# Side-chain swaps in a minibinder against a RelE/ParE family toxin

The target is a type II toxin-antitoxin system RelE/ParE family toxin from Gammaproteobacteria.

Target sequence: MRAYRLSPQAEQTLQDIIGWTIDHFGIDQAVKYKDQLIARLASLAAEEAPHGRPCNILLAGKRHGTDLEYYCEGRHYIIYSNSPDALLVLDFVHGSRDLETIIQDLSKSR

Starting binder, the first reference: MKELKKLEKEFEKIVKKALKELQKIQKKIKKSGDPEARQKLREMFWIFFRIEYRLDSMERAAQ

In silico complex, binder last:
């Protein structure tokens, strides 16, 4: 089974999301969200349907050459890269944010 | 490796139980409104959640 790992930035973002969820909805909702997220990351790492999509779709016509993928889980996009050995989560991005700029920055910092 | 997998699953159960207990604590803290207690609750939840997904990932790498 292919593992999944979170980058330091992804862990910090996830900590912020969880803290916000606890503050606004309580721990029961945070437990539900984390269970869904763990199951999703596991499924993506195992290459099971439903699959993520290439980030190049979001960059249409401006930049190509990123191998990053995304999956929309709830209110956030999971941005990740694939390798034979692991799925590496680079960040989580709220759906209201400018995904194109964020994806370009994540691609450069790799 | 079967023994390591079994141990990791037992730890996962303990972590999930601990997270559910934090919900009971949050109800008491919400009534009091203590901001330091709220911050510690968020930190405790994060610590257990981080352990949980790292254990889950280790189990998958061992399969």
């Amino acid at each position: 089974m292919r593992a999944y790992r979170l980058s330091p930035q992804a862990e910090q973002t996830l900590q912020d999301i969880i803290g916000w969820t606890i503050d606004h909805f309580g721990i029961d909702q945070a437990v539900k969200y984390k269970d869904q997220l763990i199951a999703r990351l596991a499924s993506l790492a195992a290459e099971e349907a439903p699959h993520g999509r290439p980030c190049n779709i979001l960059l249409a016509g401006k930049r190509h050459g990123t191998d990053l993928e995304y999956y929309c889980e709830g209110r956030h996009y999971i941005i990740y890269s694939n390798s034979p050995d692991a799925l590496l989560v680079l960040d989580f991005v709220h759906g209201s944010r400018d995904l194109e700029t964020i994806i370009q920055d994540l691609s450069k910092s790799r | 490796m079967k023994e390591l997998k079994k141990l990791e699953k037992e730890f996962e159960k303990i972590v999930k139980k601990a997270l559910k207990e934090l919900q009971k604590i949050q109800k008491k803290i919400k009534k009091s409104g203590d901001p330091e207690a709220r911050q510690k609750l968020r930190e405790m939840f994060w610590i257990f959640f981080r352990i949980e997904y790292r254990l889950d990932s280790m189990e998958r790498a061992a399969q």

Every structure and outcome here is computed, and none is measured.

## 1. Q23D + E52R + R60Q

Binder Q23 rests on target I27, E52 forms a salt bridge with target K34, and R60 lies against target Y4 and A42. In the complex, this variant is predicted to reduce affinity. Binder D23 still meets target I27, but R52 and Q60 find no lasting partner. Reversing the charge beside target K34 may contribute.

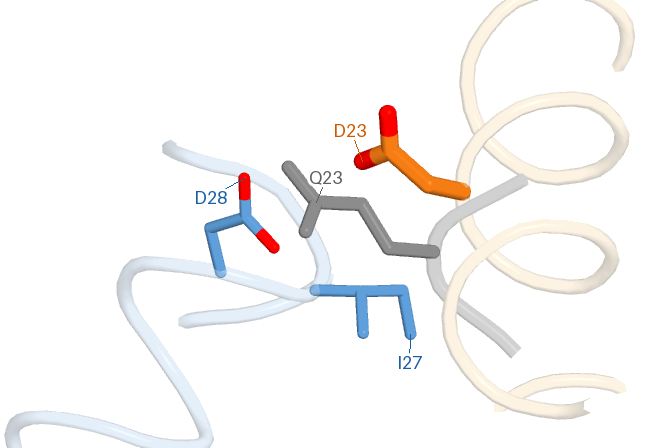
Q23D near target I27 and D28, with the old side chain gray, the new one orange and target residues blue. Each close-up shows one of several predicted models, with close polar atoms joined by dashes; some don't hold up in repeat predictions, and the text doesn't count them.

## 2. Q26T + L41F + D56Y

Binder Q26 hydrogen-bonds to the backbone of target I27, L41 touches the same residue, and D56 hydrogen-bonds to target Y4. The design is flagged as probably much looser than the reference. No reliable complex is predicted, so the cause cannot be traced to one swap.

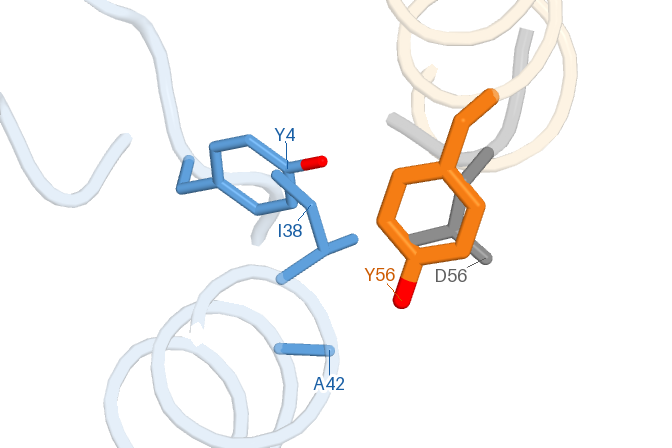
D56Y beside target Y4, I38 and A42.

## 3. Q23R + R42Y + E52Q

Binder Q23 touches target I27, while R42 and E52 form salt bridges with target D23 and K34. The predicted change in binding is a decrease. R23 gains a salt bridge to target D28, but Y42 and Q52 reduce the original bridges to hydrogen bonds. The new charge pair apparently fails to compensate.

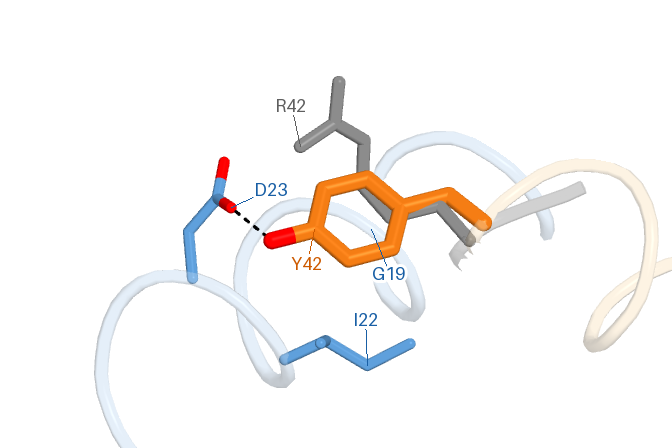
R42Y beside target G19, I22 and D23.

## 4. Q26R + S57A + R60Y

Binder Q26 and S57 hydrogen-bond to the target backbone at I27 and Y4, respectively, and R60 leans on target Y4 and A42. As modeled, these swaps appear to impair binding severely. The binder has no dependable placement, leaving the reason unresolved.

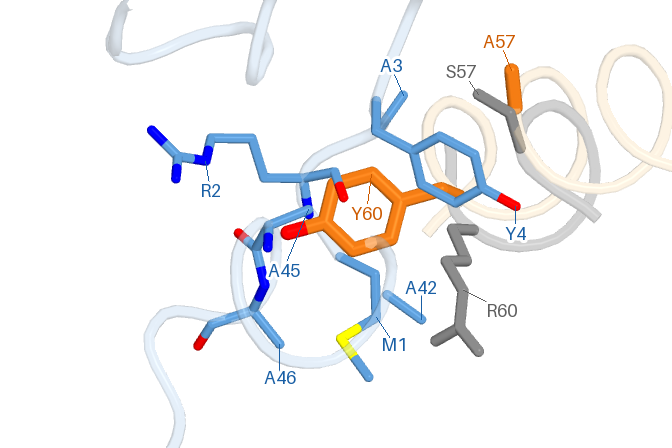
R60Y and S57A laid onto the earlier pose, near target M1 to Y4 and A42.

## 5. F45H

Binder F45, on the second helix, sits among target I18, I22, I27, A30, V31 and K34. This variant is predicted to be strongly affinity-reducing, and no convincing complex forms. Histidine's polar ring probably suits this largely hydrophobic patch poorly.

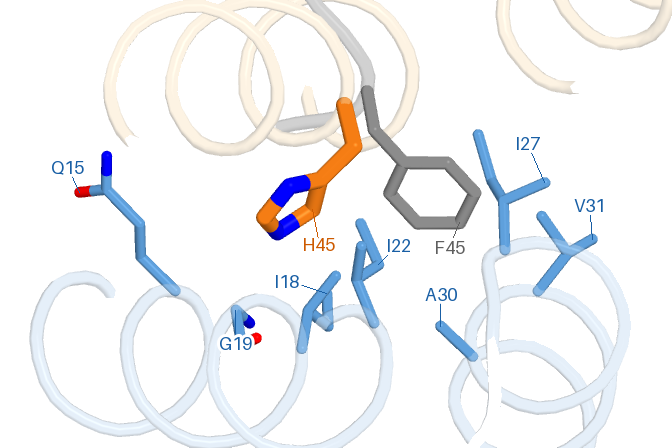
F45H among target I18, I22, I27, A30 and V31.

## 6. F45M

The same phenylalanine now gives way to a flexible, nonpolar side chain. Predicted binding is probably indistinguishable from the reference, which is retained. M45 reaches only target I22 and I27, while binder L19 picks up target V31. Together with F45H, this suggests that hydrophobicity matters more here than an aromatic ring.

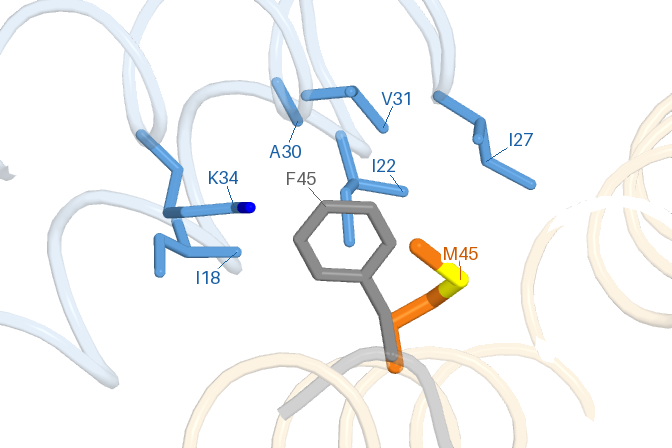
F45M among target I18, I22, I27, A30, V31 and K34.

## 7. L22D + Y53Q + R54K

Binder L22 grazes target I27. Y53 contacts target Y4, L6 and I38 and hydrogen-bonds to target E11, with which R54 forms a salt bridge. The computed change in binding is a large decrease. No trustworthy pose emerges, though placing polar groups against hydrophobic surfaces at binder positions 22 and 53 is a plausible cost.

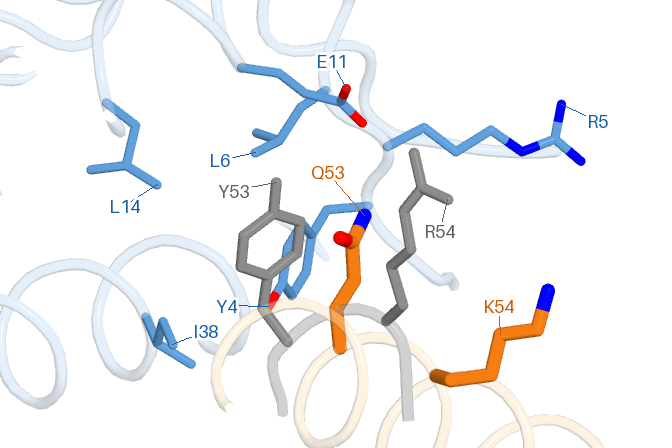
Y53Q and R54K near target Y4, L6, E11 and I38.

## 8. Y53G

This swap removes the binder ring that lies against target L6, E11 and I38. In the model it appears to impair binding greatly, with no settled arrangement of the complex. Glycine offers no side chain for packing and may also destabilize the second helix.

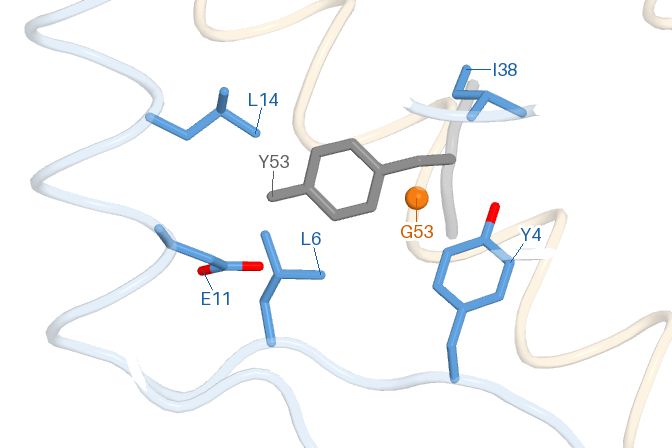
Y53G laid onto the earlier pose, near target Y4, L6, E11, L14 and I38.

## 9. R42L + R50M + E52R + A61S

Binder R42, R50 and E52 form salt bridges with target D23, E11 and K34, respectively, while A61 brushes target M1 and A3. The variant is predicted to be sharply affinity-reducing and yields no reliable pose. Giving up these charge pairs together is a likely cause, but no swap is isolated.

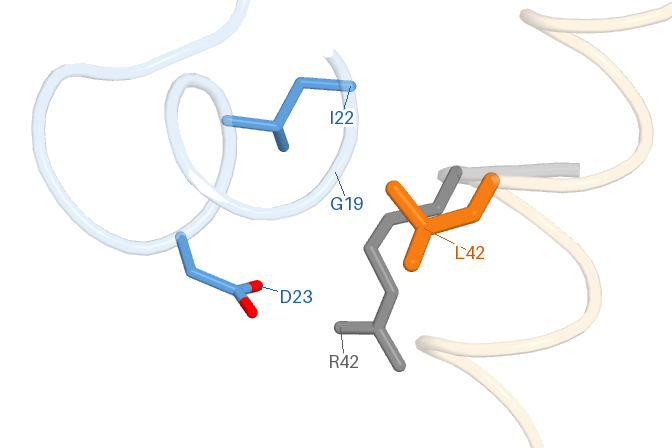
R42L beside target G19, I22 and D23.

## 10. L19Y + Y53I + R54E

Binder L19 touches target K34. Y53 lies against target L6 and I38, and both Y53 and R54 make polar contacts with target E11. The design is predicted to bind more tightly and becomes the reference.

Y19 spans target V31 and K34, I53 lightly touches target Y4, L6 and L14, and E54 has no steady partner. Binder R60 also gains hydrogen bonds to the target backbone. The credit cannot be divided, but the links from positions 53 and 54 to target E11 are dispensable in this combination. Isoleucine may preserve nonpolar bulk that glycine and glutamine lack.

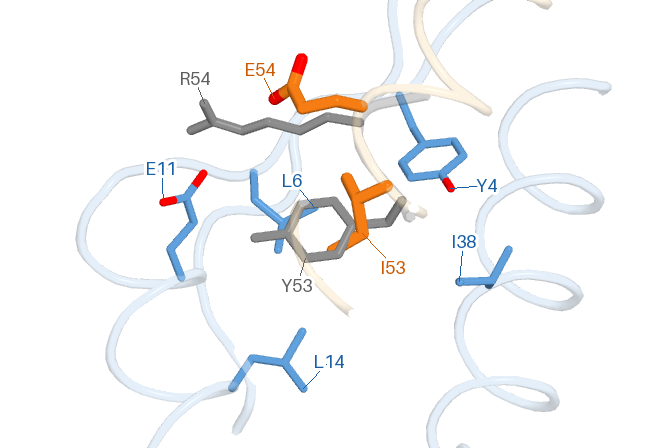
Y53I and R54E near target Y4, L6, E11, L14 and I38.

## 11. L41A + F45Y + E52Q

Binder L41 touches target I27, F45 fills the adjoining hydrophobic patch, and E52 pairs with target K34. The predicted effect is a decrease in binding. The binder shifts: A41 loses contact, Y45 keeps only target I22 and I27, and Q52 makes a hydrogen bond in place of the salt bridge. The added hydroxyl may fit the patch poorly, although the other swaps could also be responsible.

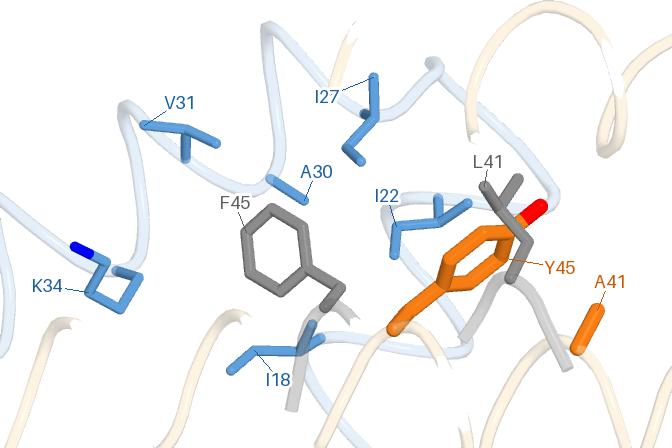
F45Y and L41A near target I18, I22, I27, A30, V31 and K34.

## 12. W46Y + R50K + E52D + D56L

Binder W46 covers target E11, L14 and Q15. R50 and E52 pair with target E11 and K34, and D56 hydrogen-bonds to target Y4. Modeled together, the swaps appear to weaken binding drastically. No credible complex is available to explain why, though a smaller ring, a shorter acid and a lost hydrogen bond are all candidates.

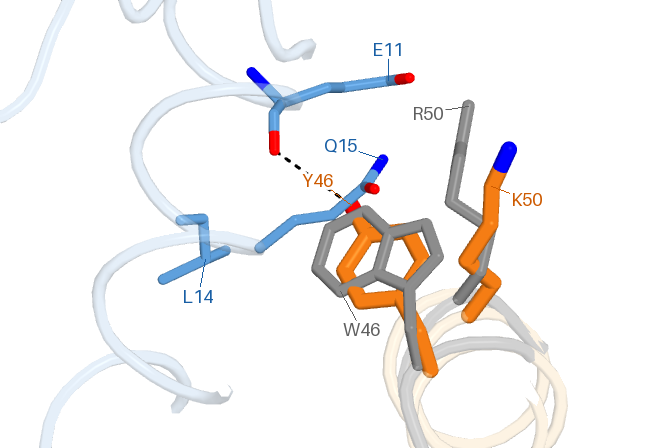
W46Y and R50K near target E11, L14 and Q15.

## 13. F49V + R50N + D56G

Binder F49 contacts target L14, I18, K34 and I38, R50 pairs with target E11, and D56 bonds to target Y4. This variant is predicted to lower affinity. V49 retains target I18 and K34, while N50 and G56 lose touch with the target. Those lost polar contacts may account for the decline.

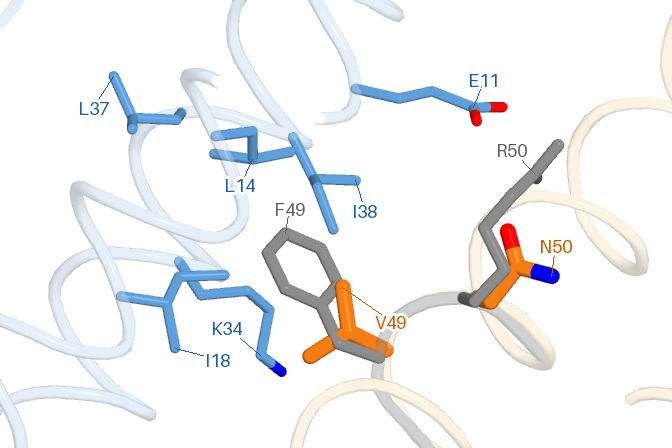
F49V and R50N near target E11, L14, I18, K34, L37 and I38.

## 14. L41Q + F48L + F49V + R50K

Binder L41 meets target I27, and F48 has no steady partner. F49 lies against target L14, I18, K34 and I38, and R50 pairs with target E11. The design is flagged as probably tighter in the prediction and becomes the reference.

Q41 still meets target I27, L48 stays clear of the target, and K50 preserves the salt bridge. As in design 13, V49 covers less surface, binder W46 reaches target I18, and Y19 hydrogen-bonds to target K34. Keeping D56 and a positive charge at position 50 may explain the different outcome, though positions 41 and 48 differ too.

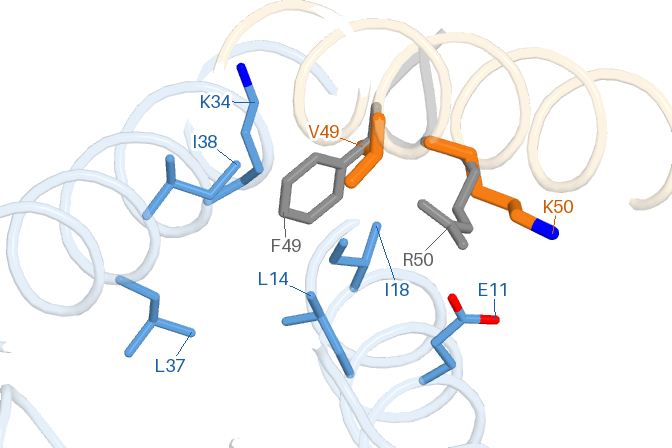
F49V and R50K near target E11, L14, I18, K34, L37 and I38.

## 15. R60A

Binder R60, late in the second helix, touches target M1 and A42 and hydrogen-bonds to the target backbone at M1, R2 and A42. The computed change in binding is an increase, and this design becomes the reference.

A60 keeps the backbone-to-backbone bond with target M1 and nestles against target A3, while binder D56 gains packing against target Y4. A small, helix-favoring residue may let this end sit more comfortably, outweighing the arginine's lost bonds.

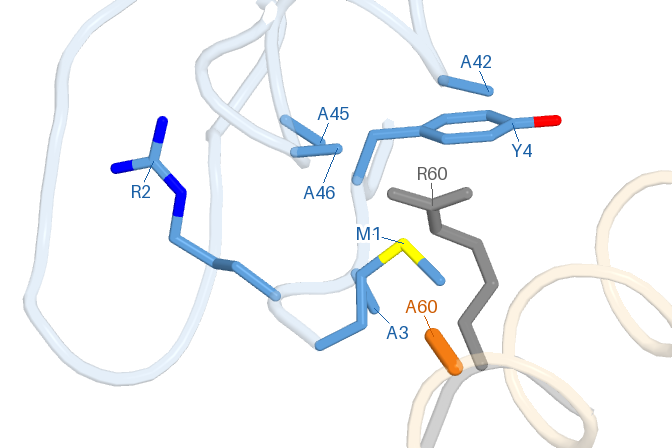
R60A near target M1 to Y4, A42, A45 and A46.

## 16. Y19Q + F45M + E52W + Q63I

Binder Y19 and E52 both engage target K34, F45 occupies the hydrophobic patch, and terminal Q63 bonds to target M1. The modeled swaps appear to impair binding heavily.

Q19 keeps only target V31, M45 touches target I22 and V31, and W52 lies on target I38. The backbone bonds to target M1 disappear. Since F45M alone was neutral earlier, losing the holds on target K34 and M1 is the likelier explanation.

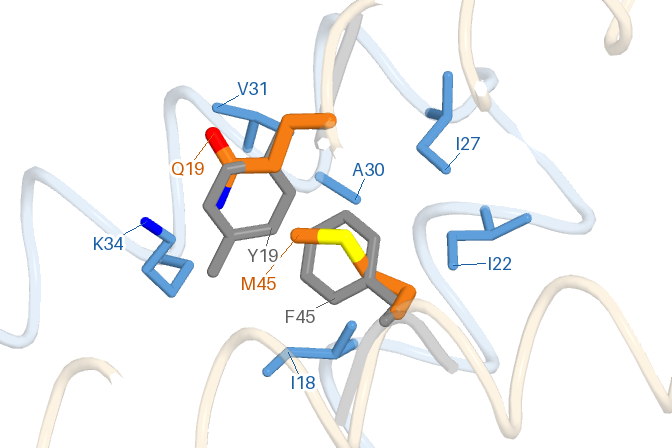
F45M and Y19Q near target I18, I22, I27, A30, V31 and K34.

## 17. Q23D

Binder Q23, on the first helix, rests against target I27. The variant is predicted to be affinity-neutral, and the reference stands. Aspartate keeps the same contact, suggesting that the decline in design 1 came from its other swaps.

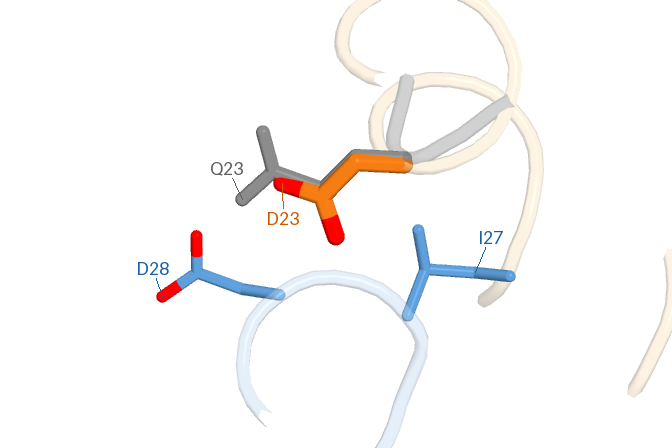
Q23D beside target I27 and D28.

## 18. Q23D + K31R + S57E

Binder Q23 touches target I27, K31 has no regular partner, and S57 skims target A3. Predicted binding is probably no different from the reference, which is kept. E57 gains a salt bridge to target R5, and R31 remains unengaged. Binder D23 now sits near the like charge of target D28, and A60 loses its bond to target M1, so gains and losses may cancel.

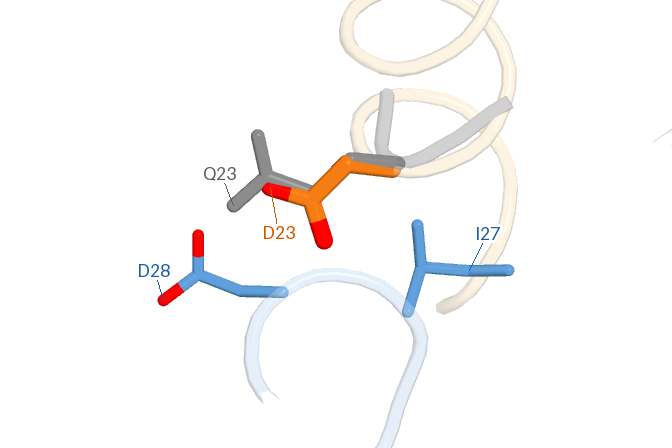
Q23D in this combination, beside target I27 and D28.

## What this target wants from a binder

The best design is number 15, which carries L19Y + L41Q + F48L + F49V + R50K + Y53I + R54E + R60A. It is predicted to bind far better than the starting binder, with a confidently modeled interface.

Final sequence: MKELKKLEKEFEKIVKKAYKELQKIQKKIKKSGDPEARQKQREMFWILVKIEIELDSMEAAAQ

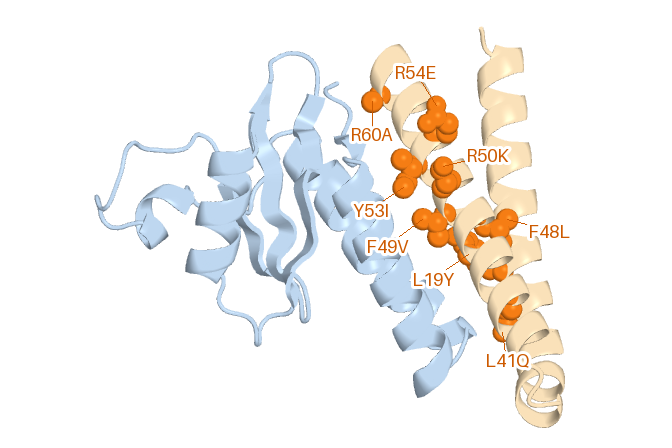
The final complex, with the target pale blue, the binder pale orange and side chains that differ from the start as orange spheres.

The predictions favor a hydrophobic center on the binder's second helix. Position 45 suits phenylalanine, or methionine, against the patch around target I22 and I27. W46 covers target L14 and I18, though it is never swapped alone. Valine at 49 and isoleucine at 53 suffice in the combinations tested.

Around this center, the favored designs keep binder R42 opposite target D23, a positive residue at 50 near target E11, and E52 with Y19 at target K34. They also keep Q26 bonded to the backbone of target I27, and D56 to target Y4. These preferences rest on grouped swaps and are less certain than the predicted benefit of alanine at 60, beside the target's N-terminus.

The predictions argue most directly against histidine at 45 and glycine at 53. Every design that replaces E52 also fares worse, although always with other swaps present. New salt bridges at the edge, from binder position 23 or 57, bring no net predicted gain in the combinations tried.